The starting design was a minibinder of 64 residues, folded into two helices and set against a bacterial two-component system response regulator.

Target: MKKILCVDDEPGILKVVEVVFQLEGFEVHTALSGYEMFEKLQSLTPDIILLDVLMPGMDGFEVCQKLKAEKETEKIPVVMFSVRCDIKDVERATQAGACRHIPKPVGMDNLVQQIKEVLKEMEQES

Starting design: SPELRLELANKIIRLYNKAFPELKRLKEGAKGNEEFARLYKQHMKILHAQLDEAIKEYDALAAQ

Computed backbone of the complex, before any changes:
Amino acid sequence: MKKILCVDDEPGILKVVEVVFQLEGFEVHTALSGYEMFEKLQSLTPDIILLDVLMPGMDGFEVCQKLKAEKETEKIPVVMFSVRCDIKDVERATQAGACRHIPKPVGMDNLVQQIKEVLKEMEQES
Amino acid sequence: SPELRLELANKIIRLYNKAFPELKRLKEGAKGNEEFARLYKQHMKILHAQLDEAIKEYDALAAQ
Repeated sequence: MKKILCVDDEPGILKVVEVVFQLEGFEVHTALSGYEMFEKLQSLTPDIILLDVLMPGMDGFEVCQKLKAEKETEKIPVVMFSVRCDIKDVERATQAGACRHIPKPVGMDNLVQQIKEVLKEMEQES
Repeated sequence: SPELRLELANKIIRLYNKAFPELKRLKEGAKGNEEFARLYKQHMKILHAQLDEAIKEYDALAAQ
């Protein structure tokens, strides 16, 4: 069973994503902030992180940079999921170490498919 | 009840799926059109309110 950690400061969207991935057979964990995410990572090793950019305090670019700076978390694939989807935002996500950037809004079937694609890619690279 | 929680889970997903085509259309049209940008924000507020109510029902069943 694959573990996904979803990080977003909007509880309603986070619940939709949680429910969708639960129905797809994932073990789903959620966090409303980068701080809550890092707390959970002390006892959880997700297979993939779905990460919003626009969050108060620590934004998703900063969160991703911190994840990639730590040996314990640097190998966890990070997928950005954000209304911020200009070319600059995609480049900044890539520079922060994200492996994919998915614009909001998105169809939930498409979101699930893209997450499964990243997981397949990571299995082939190991 | 696991069956009732599944029905509410599907309702939450259906609320999003029903709103998504219009949200996508308004988001794509918002560049260079302030009315589309305003309508996008308005539709997002309505969706959030609908999701909040459905989530309250979903969580209330889990507490029983």

On binder helix 1, I12, I13 and Y16 covered a hydrophobic patch formed by target V16, V19, V20 and M108, while F20, L23 and K27 lay along the target's K104–G107 loop. On helix 2, H48 met target I13, L51 met target V16, and I55 and D59 met target K15. All structures and binding outcomes here were computed, and none was measured.

## Step 1: L6Q + K27E + Y40E + I55E

Binder K27 had hydrogen-bonded to the backbone of target K104 and leaned on P105. I55 had rested against target K15, while L6 and Y40 grazed target L23 and P105, respectively. The variant was predicted to perform far worse than the starting design and was dropped. No reliable pose emerged. Glutamate cannot donate lysine's hydrogen bond, which may have mattered, but the edits could not be judged separately.

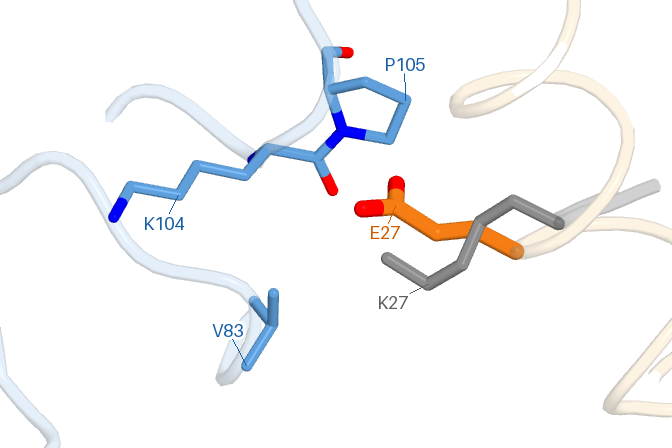
K27E near target V83, K104 and P105, with the variant laid onto the earlier pose, the old side chain gray, the new one orange and target residues blue. These views use one predicted model apiece and draw its polar contacts as dashes; the description keeps to bonds found in a majority of the models.

## Step 2: Y16L + D59Y

Binder Y16 had touched target V16 and M108 and hydrogen-bonded to the V106 backbone, and D59 had formed a salt bridge with target K15. Carrying these edits, the binder was impaired in predicted binding, so the starting design stayed. The complex could not be modelled with confidence. Leucine lacks the hydroxyl and tyrosine lacks the charge, so either loss could have contributed.

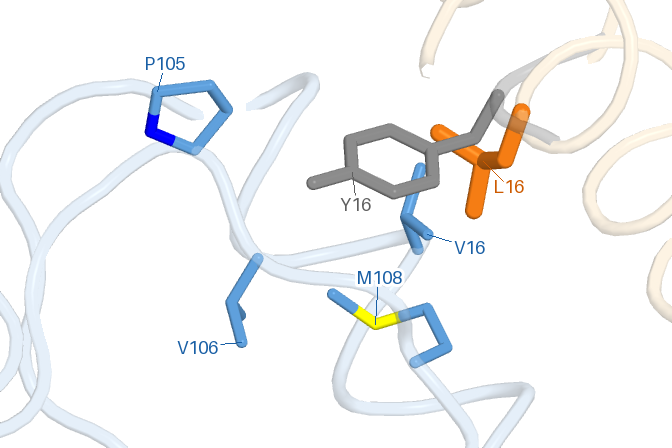
Y16L near target V16, P105, V106 and M108, with the variant laid onto the earlier pose.

## Step 3: N33Q

N33, on binder helix 2, had made no lasting contact with the target. The edit produced much tighter predicted binding, and this became the best design so far. Q33 lay against target R84 and D86, hydrogen-bonding to the backbone of C85 and D86 and to the side chains of D86 and D89. Binder F36 also gained target V83 and P105, and I12 gained target V19. Glutamine's extra methylene probably brought the amide within reach of this polar loop, anchoring helix 2.

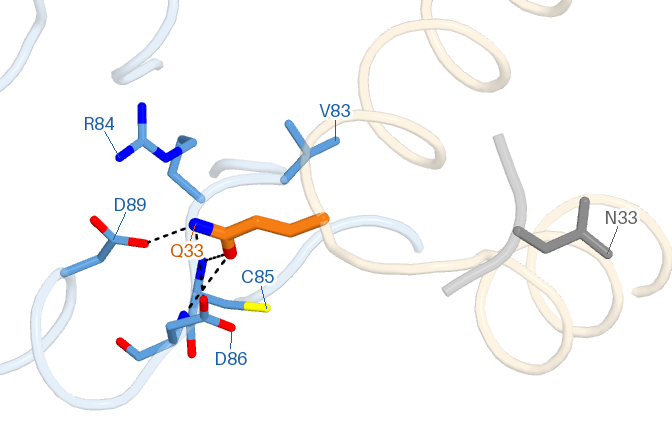
N33Q near target V83, R84, C85, D86 and D89, with the old binder laid onto the new pose.

## Step 4: K24Q

Binder K24 had only brushed target P105. Upon K24Q, the complex was predicted to form about as readily as with the best design so far, and the edit was not kept. Q24 was just as peripheral, suggesting that the charge here mattered little.

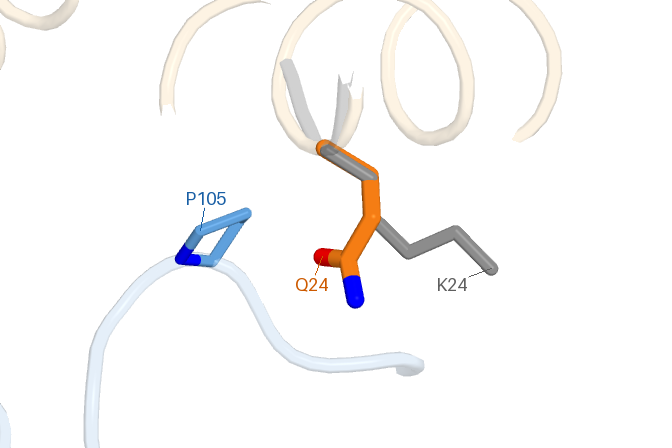
K24Q beside target P105.

## Step 5: L23I

Binder L23 had rested on target P105. I'd call L23I a loser for predicted binding, and leucine stayed. I23 still touched P105, but binder K27 no longer did. Isoleucine branches closer to the backbone, and that shape may have disturbed how the neighboring side chains fitted around the proline.

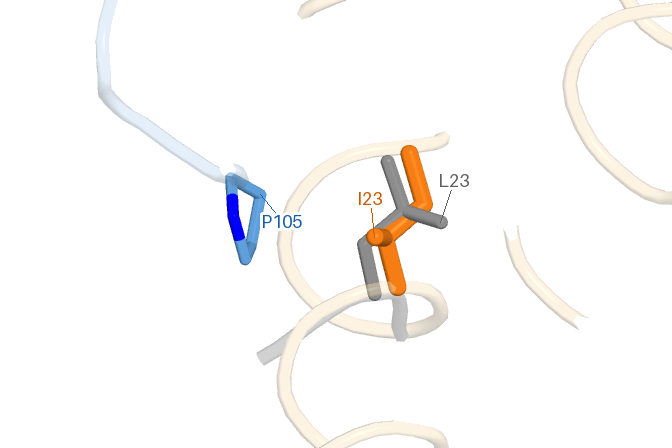
L23I beside target P105.

## Step 6: N10P + Y16L

Binder N10 had skimmed target L23. Y16 had by then contacted target I13, V16 and M108, along with the V106 backbone. The variant was predicted to perform far worse than the best design so far and was discarded. P10 had no stable contact, and L16 kept only M108. Binder I12 lost target V16 and binder I13 lost target V19 and V20, although Y40 and K45 picked up contacts on the other helix. A proline inside helix 1 and a smaller residue at position 16 could each have loosened its fit.

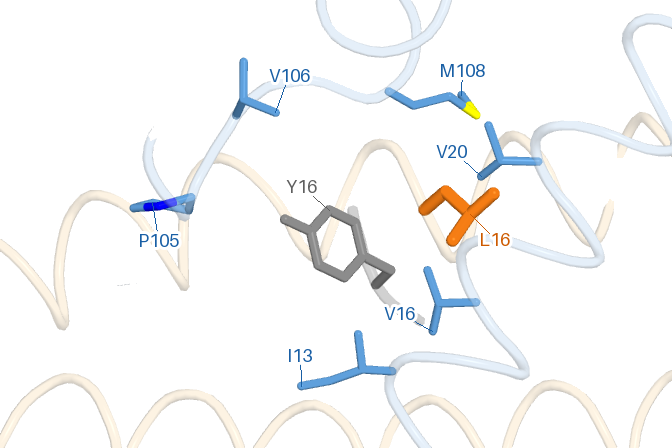
Y16L among target I13, V16, V20, P105, V106 and M108.

## Step 7: F20Y + M44W

Binder F20 had covered target P105, V106 and G107, and M44 had touched target I13. With these edits, predicted binding was essentially unchanged, and neither was kept. Y20 added a hydrogen bond to the target G107 backbone, and W44 spread over target E10, G12, I13 and V16, while binder A37 lost target V83. The contacts did not explain why the broader interface brought no gain.

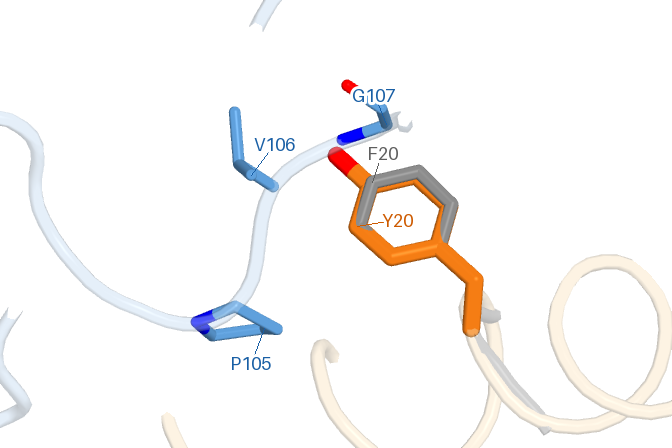
F20Y against target P105, V106 and G107.

## Step 8: R5N + I12V + Q33Y + A37W

Binder R5 had grazed target Q22, I12 had touched target V16 and V19, Q33 had held the target's R84–D89 stretch, and A37 had met target V83. Together the edits left predicted binding about the same and were set aside. N5 made no steady contact, and V12 kept the partners of I12. Y33 gave up the glutamine's hydrogen bonds but bonded to target R84 and touched L54, while W37 covered target L54 and V83. Aromatic packing may have offset the lost polar network and the contacts shed by binder Y16 and Y58.

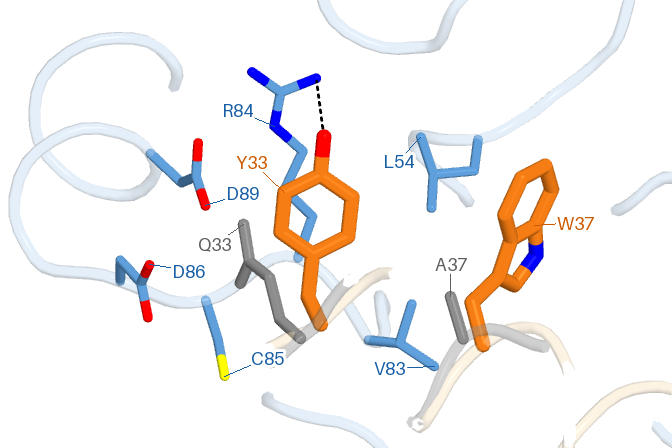
Q33Y and A37W near target L54, V83, R84, C85, D86 and D89.

## Step 9: N10L

Binder N10 had been in marginal contact with target L23. Upon N10L, the modelled complex formed about as readily as before, and asparagine stayed. L10 found no lasting partner, so this position probably lay too far out to benefit from a hydrophobic side chain.

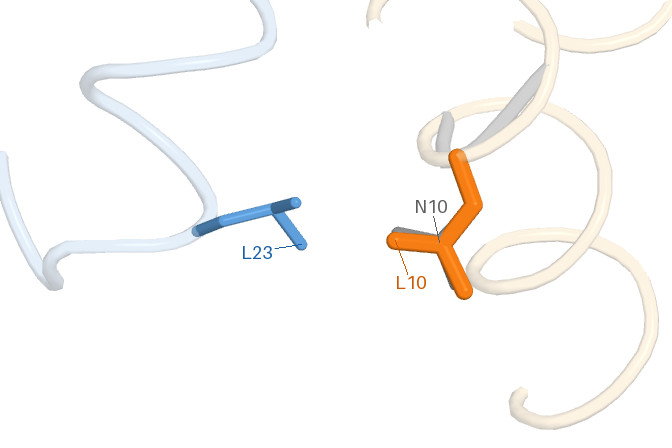
N10L near target L23.

## Step 10: Y16F + L47K

Binder Y16 had combined packing against target I13, V16 and M108 with its hydrogen bond to the V106 backbone, while L47 had brushed target V16. I'd call this pair a heavy loser for predicted binding, and it was dropped. F16 kept the packing without the hydrogen bond, and K47 made no stable contact. Binder I12, I13 and H48 lost target V16, V19 and P11, respectively. The hydroxyl may have held helix 1 in register, though placing a charge near the hydrophobic patch could also have hurt.

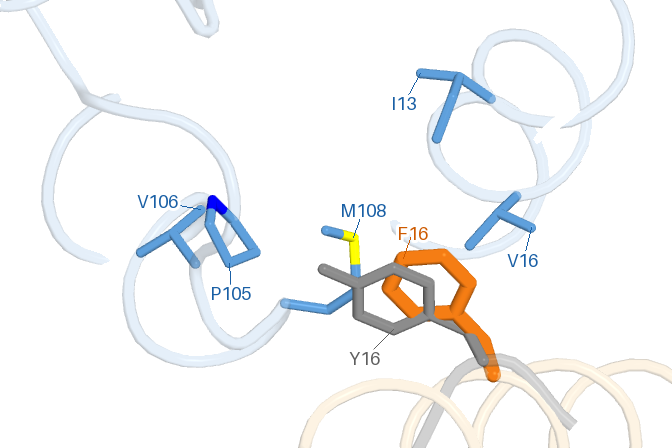
Y16F among target I13, V16, P105, V106 and M108.

## Step 11: R5Q + Y16R + F20M + F36L

Binder R5 had skimmed target Q22, and Y16 had filled the site by target V16, V106 and M108. F20 had covered target P105–G107, and F36 had touched target V83 and P105. The variant was computed to perform far worse than the best design so far and was not kept. Its placement on the target was uncertain. Stripping out these aromatic rings while bringing a charge into a hydrophobic site plausibly undid the core of the interface.

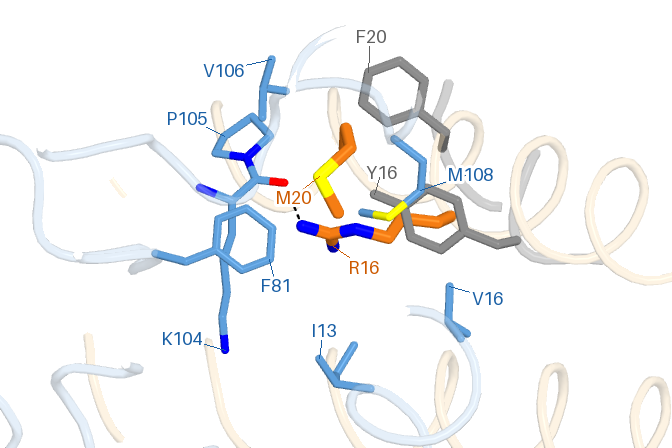
Y16R and F20M near target I13, V16, F81, K104, P105, V106 and M108, with the variant laid onto the earlier pose.

## Step 12: A9R + H48E

Binder A9 had touched target L23, and H48 had sat against target P11 and G12. Carrying both edits, the binder was improved in predicted binding and became the best design so far. R9 lay on target V19 and hydrogen-bonded to Q22, while E48 kept the histidine's partners. Binder E34 gained a salt bridge with target R84, and L51 gained target G12 and K15, although Y16, A37 and Y58 each shed some packing. Glutamate may suit the start of this target helix, where the helix dipole favors negative charge, but neither edit was tested alone.

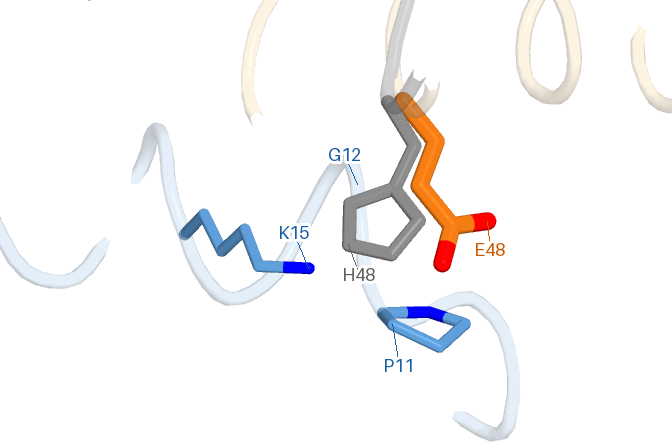
H48E near target P11, G12 and K15.

## Step 13: A37R

Binder A37 had lightly touched target L54 and V83. The edit produced weaker predicted binding, so alanine stayed. R37 pressed more fully against both residues, but the salt bridge from binder E34 to target R84 disappeared. The new positive charge may have repelled R84 or competed with it for E34.

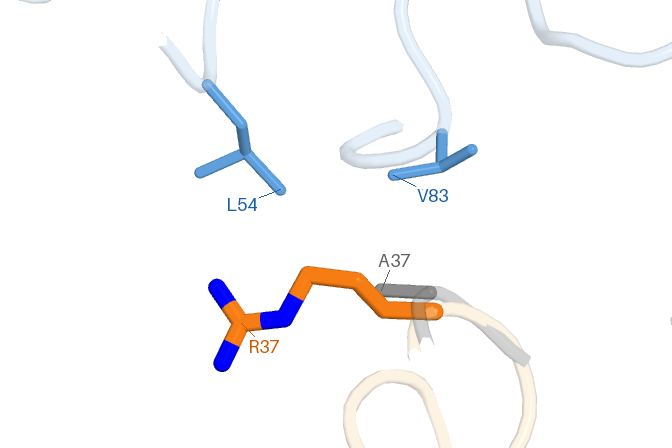
A37R beside target L54 and V83.

## Step 14: R9A + F20Y + L23I + E34D

Binder R9 had engaged target V19 and Q22, F20 had covered target P105–G107, L23 had met target P105, and E34 had paired with target R84. Upon these edits, the complex was predicted to form less readily, and none was kept. A9 touched target L23, while Y20, I23 and D34 retained their predecessors' partners. Binder K27 again lost target P105, and L51 and D52 lost target K15, though Y16 and Y58 regained contacts. The echo of step 5 made L23I a plausible contributor.

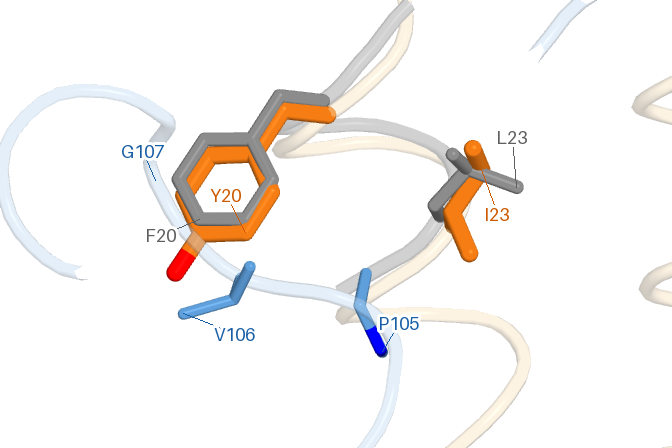
F20Y and L23I against target P105, V106 and G107.

## Step 15: K27Y + F36V

Binder K27 had bonded to the target K104 backbone and leaned on P105, and F36 had lain against target V83, K104 and P105. I'd call the pair a major loser for predicted binding, and it was discarded. Y27 kept P105 without the hydrogen bond, and V36 only grazed V83. Binder Q33 lost its bond to the target D86 backbone, and E34 lost target R84. The edits probably weakened the hold on both target loops, which a new contact between binder L51 and target V16 did not make up for.

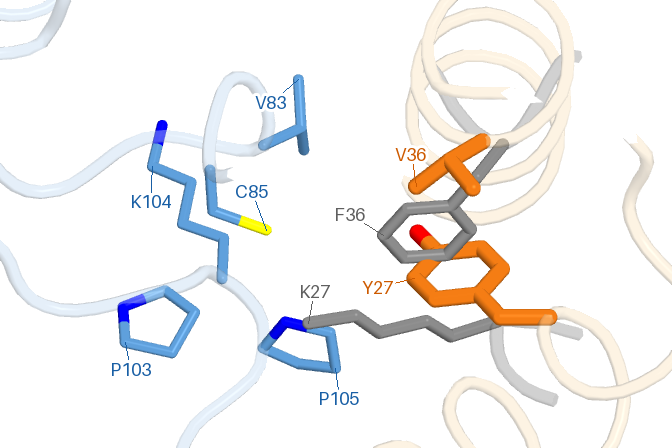
K27Y and F36V near target V83, C85, P103, K104 and P105.

## Step 16: K24Q

Binder K24 had remained at the fringe of target P105. In this newer background, the variant was predicted to perform on par with the best design so far, and lysine stayed. Q24 again made only glancing contact, consistent with a tolerant position at the rim.

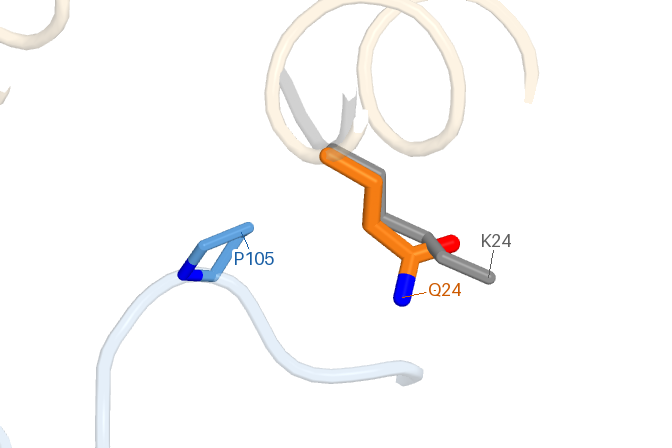
K24Q next to target P105.

## Step 17: R9A + H43Q + L51I + K56A

Binder R9 had touched target V19 and bonded to Q22, and L51 had met target G12 and K15. H43 and K56 had no steady target partners. With these edits, predicted binding improved, and all were kept. A9 retained V19, I51 retained K15, and Q43 and A56 stayed clear of the target. Binder K45 gained a salt bridge with target E10, while M44 lost target I13. The salt bridge may have helped, but the contacts singled out no edit. The bond from R9 was evidently dispensable here.

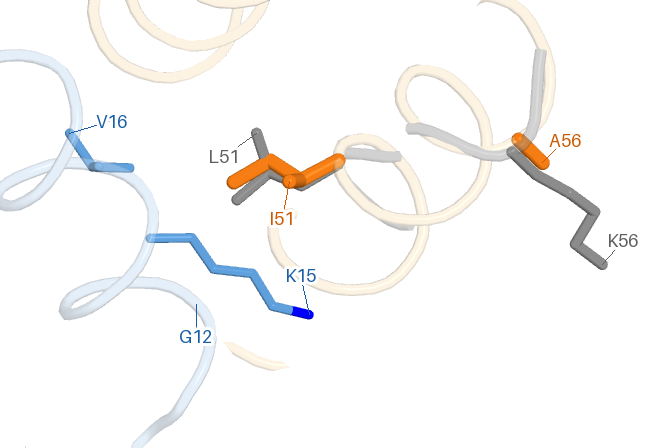
L51I and K56A, with target G12, K15 and V16.

## The resulting design

The step 17 design was the best overall, with a confidently modelled interface and far better predicted binding than the start. It carried N33Q + H43Q + H48E + L51I + K56A, with position 9 back to alanine.

Final design: SPELRLELANKIIRLYNKAFPELKRLKEGAKGQEEFARLYKQQMKILEAQIDEAIAEYDALAAQ

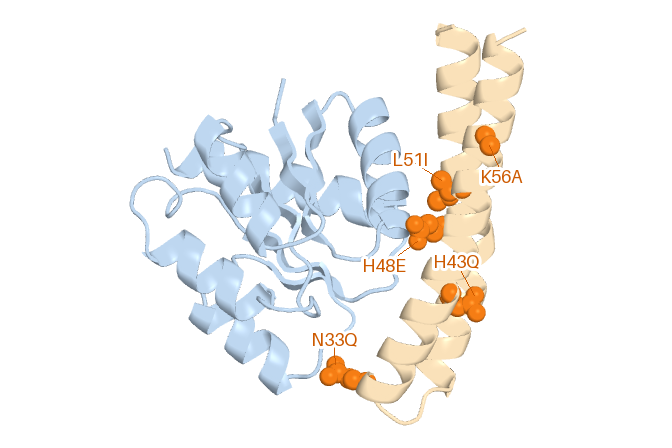
The whole final complex, with the target pale blue, the binder pale orange and side chains that differ from the start as orange spheres.

## What this target wants

The predictions favored a hydrophobic core with hydrogen bonds to the target's loop backbones. On binder helix 1, that meant aliphatic residues at 12 and 13 over target V16, V19 and V20, and tyrosine at 16 reaching the target V106 backbone. An aromatic ring at 20, leucine at 23 and lysine at 27 enclosed target P105, with the lysine bonding to the K104 backbone.

On binder helix 2, the clearest single gain was glutamine at 33, facing target R84–D89, though tyrosine was tolerated there alongside W37 and other edits. Aromatic F36 and Y40 covered target V83 and the K104–P105 loop. Complementary charges lined the edge, with binder K41 pairing with target D9 and E10, K45 with target E10, and D52 with target K15. Binder E48 and I51 lay along target P11, G12 and K15.

The predictions disfavored isoleucine at binder position 23 and arginine at 37, each tested alone. Every variant replacing Y16, K27 or F36 also fared worse, though always with other edits present. N10L and K24Q at the rim made little difference, and extra contacts from bulkier side chains did not by themselves mean tighter predicted binding.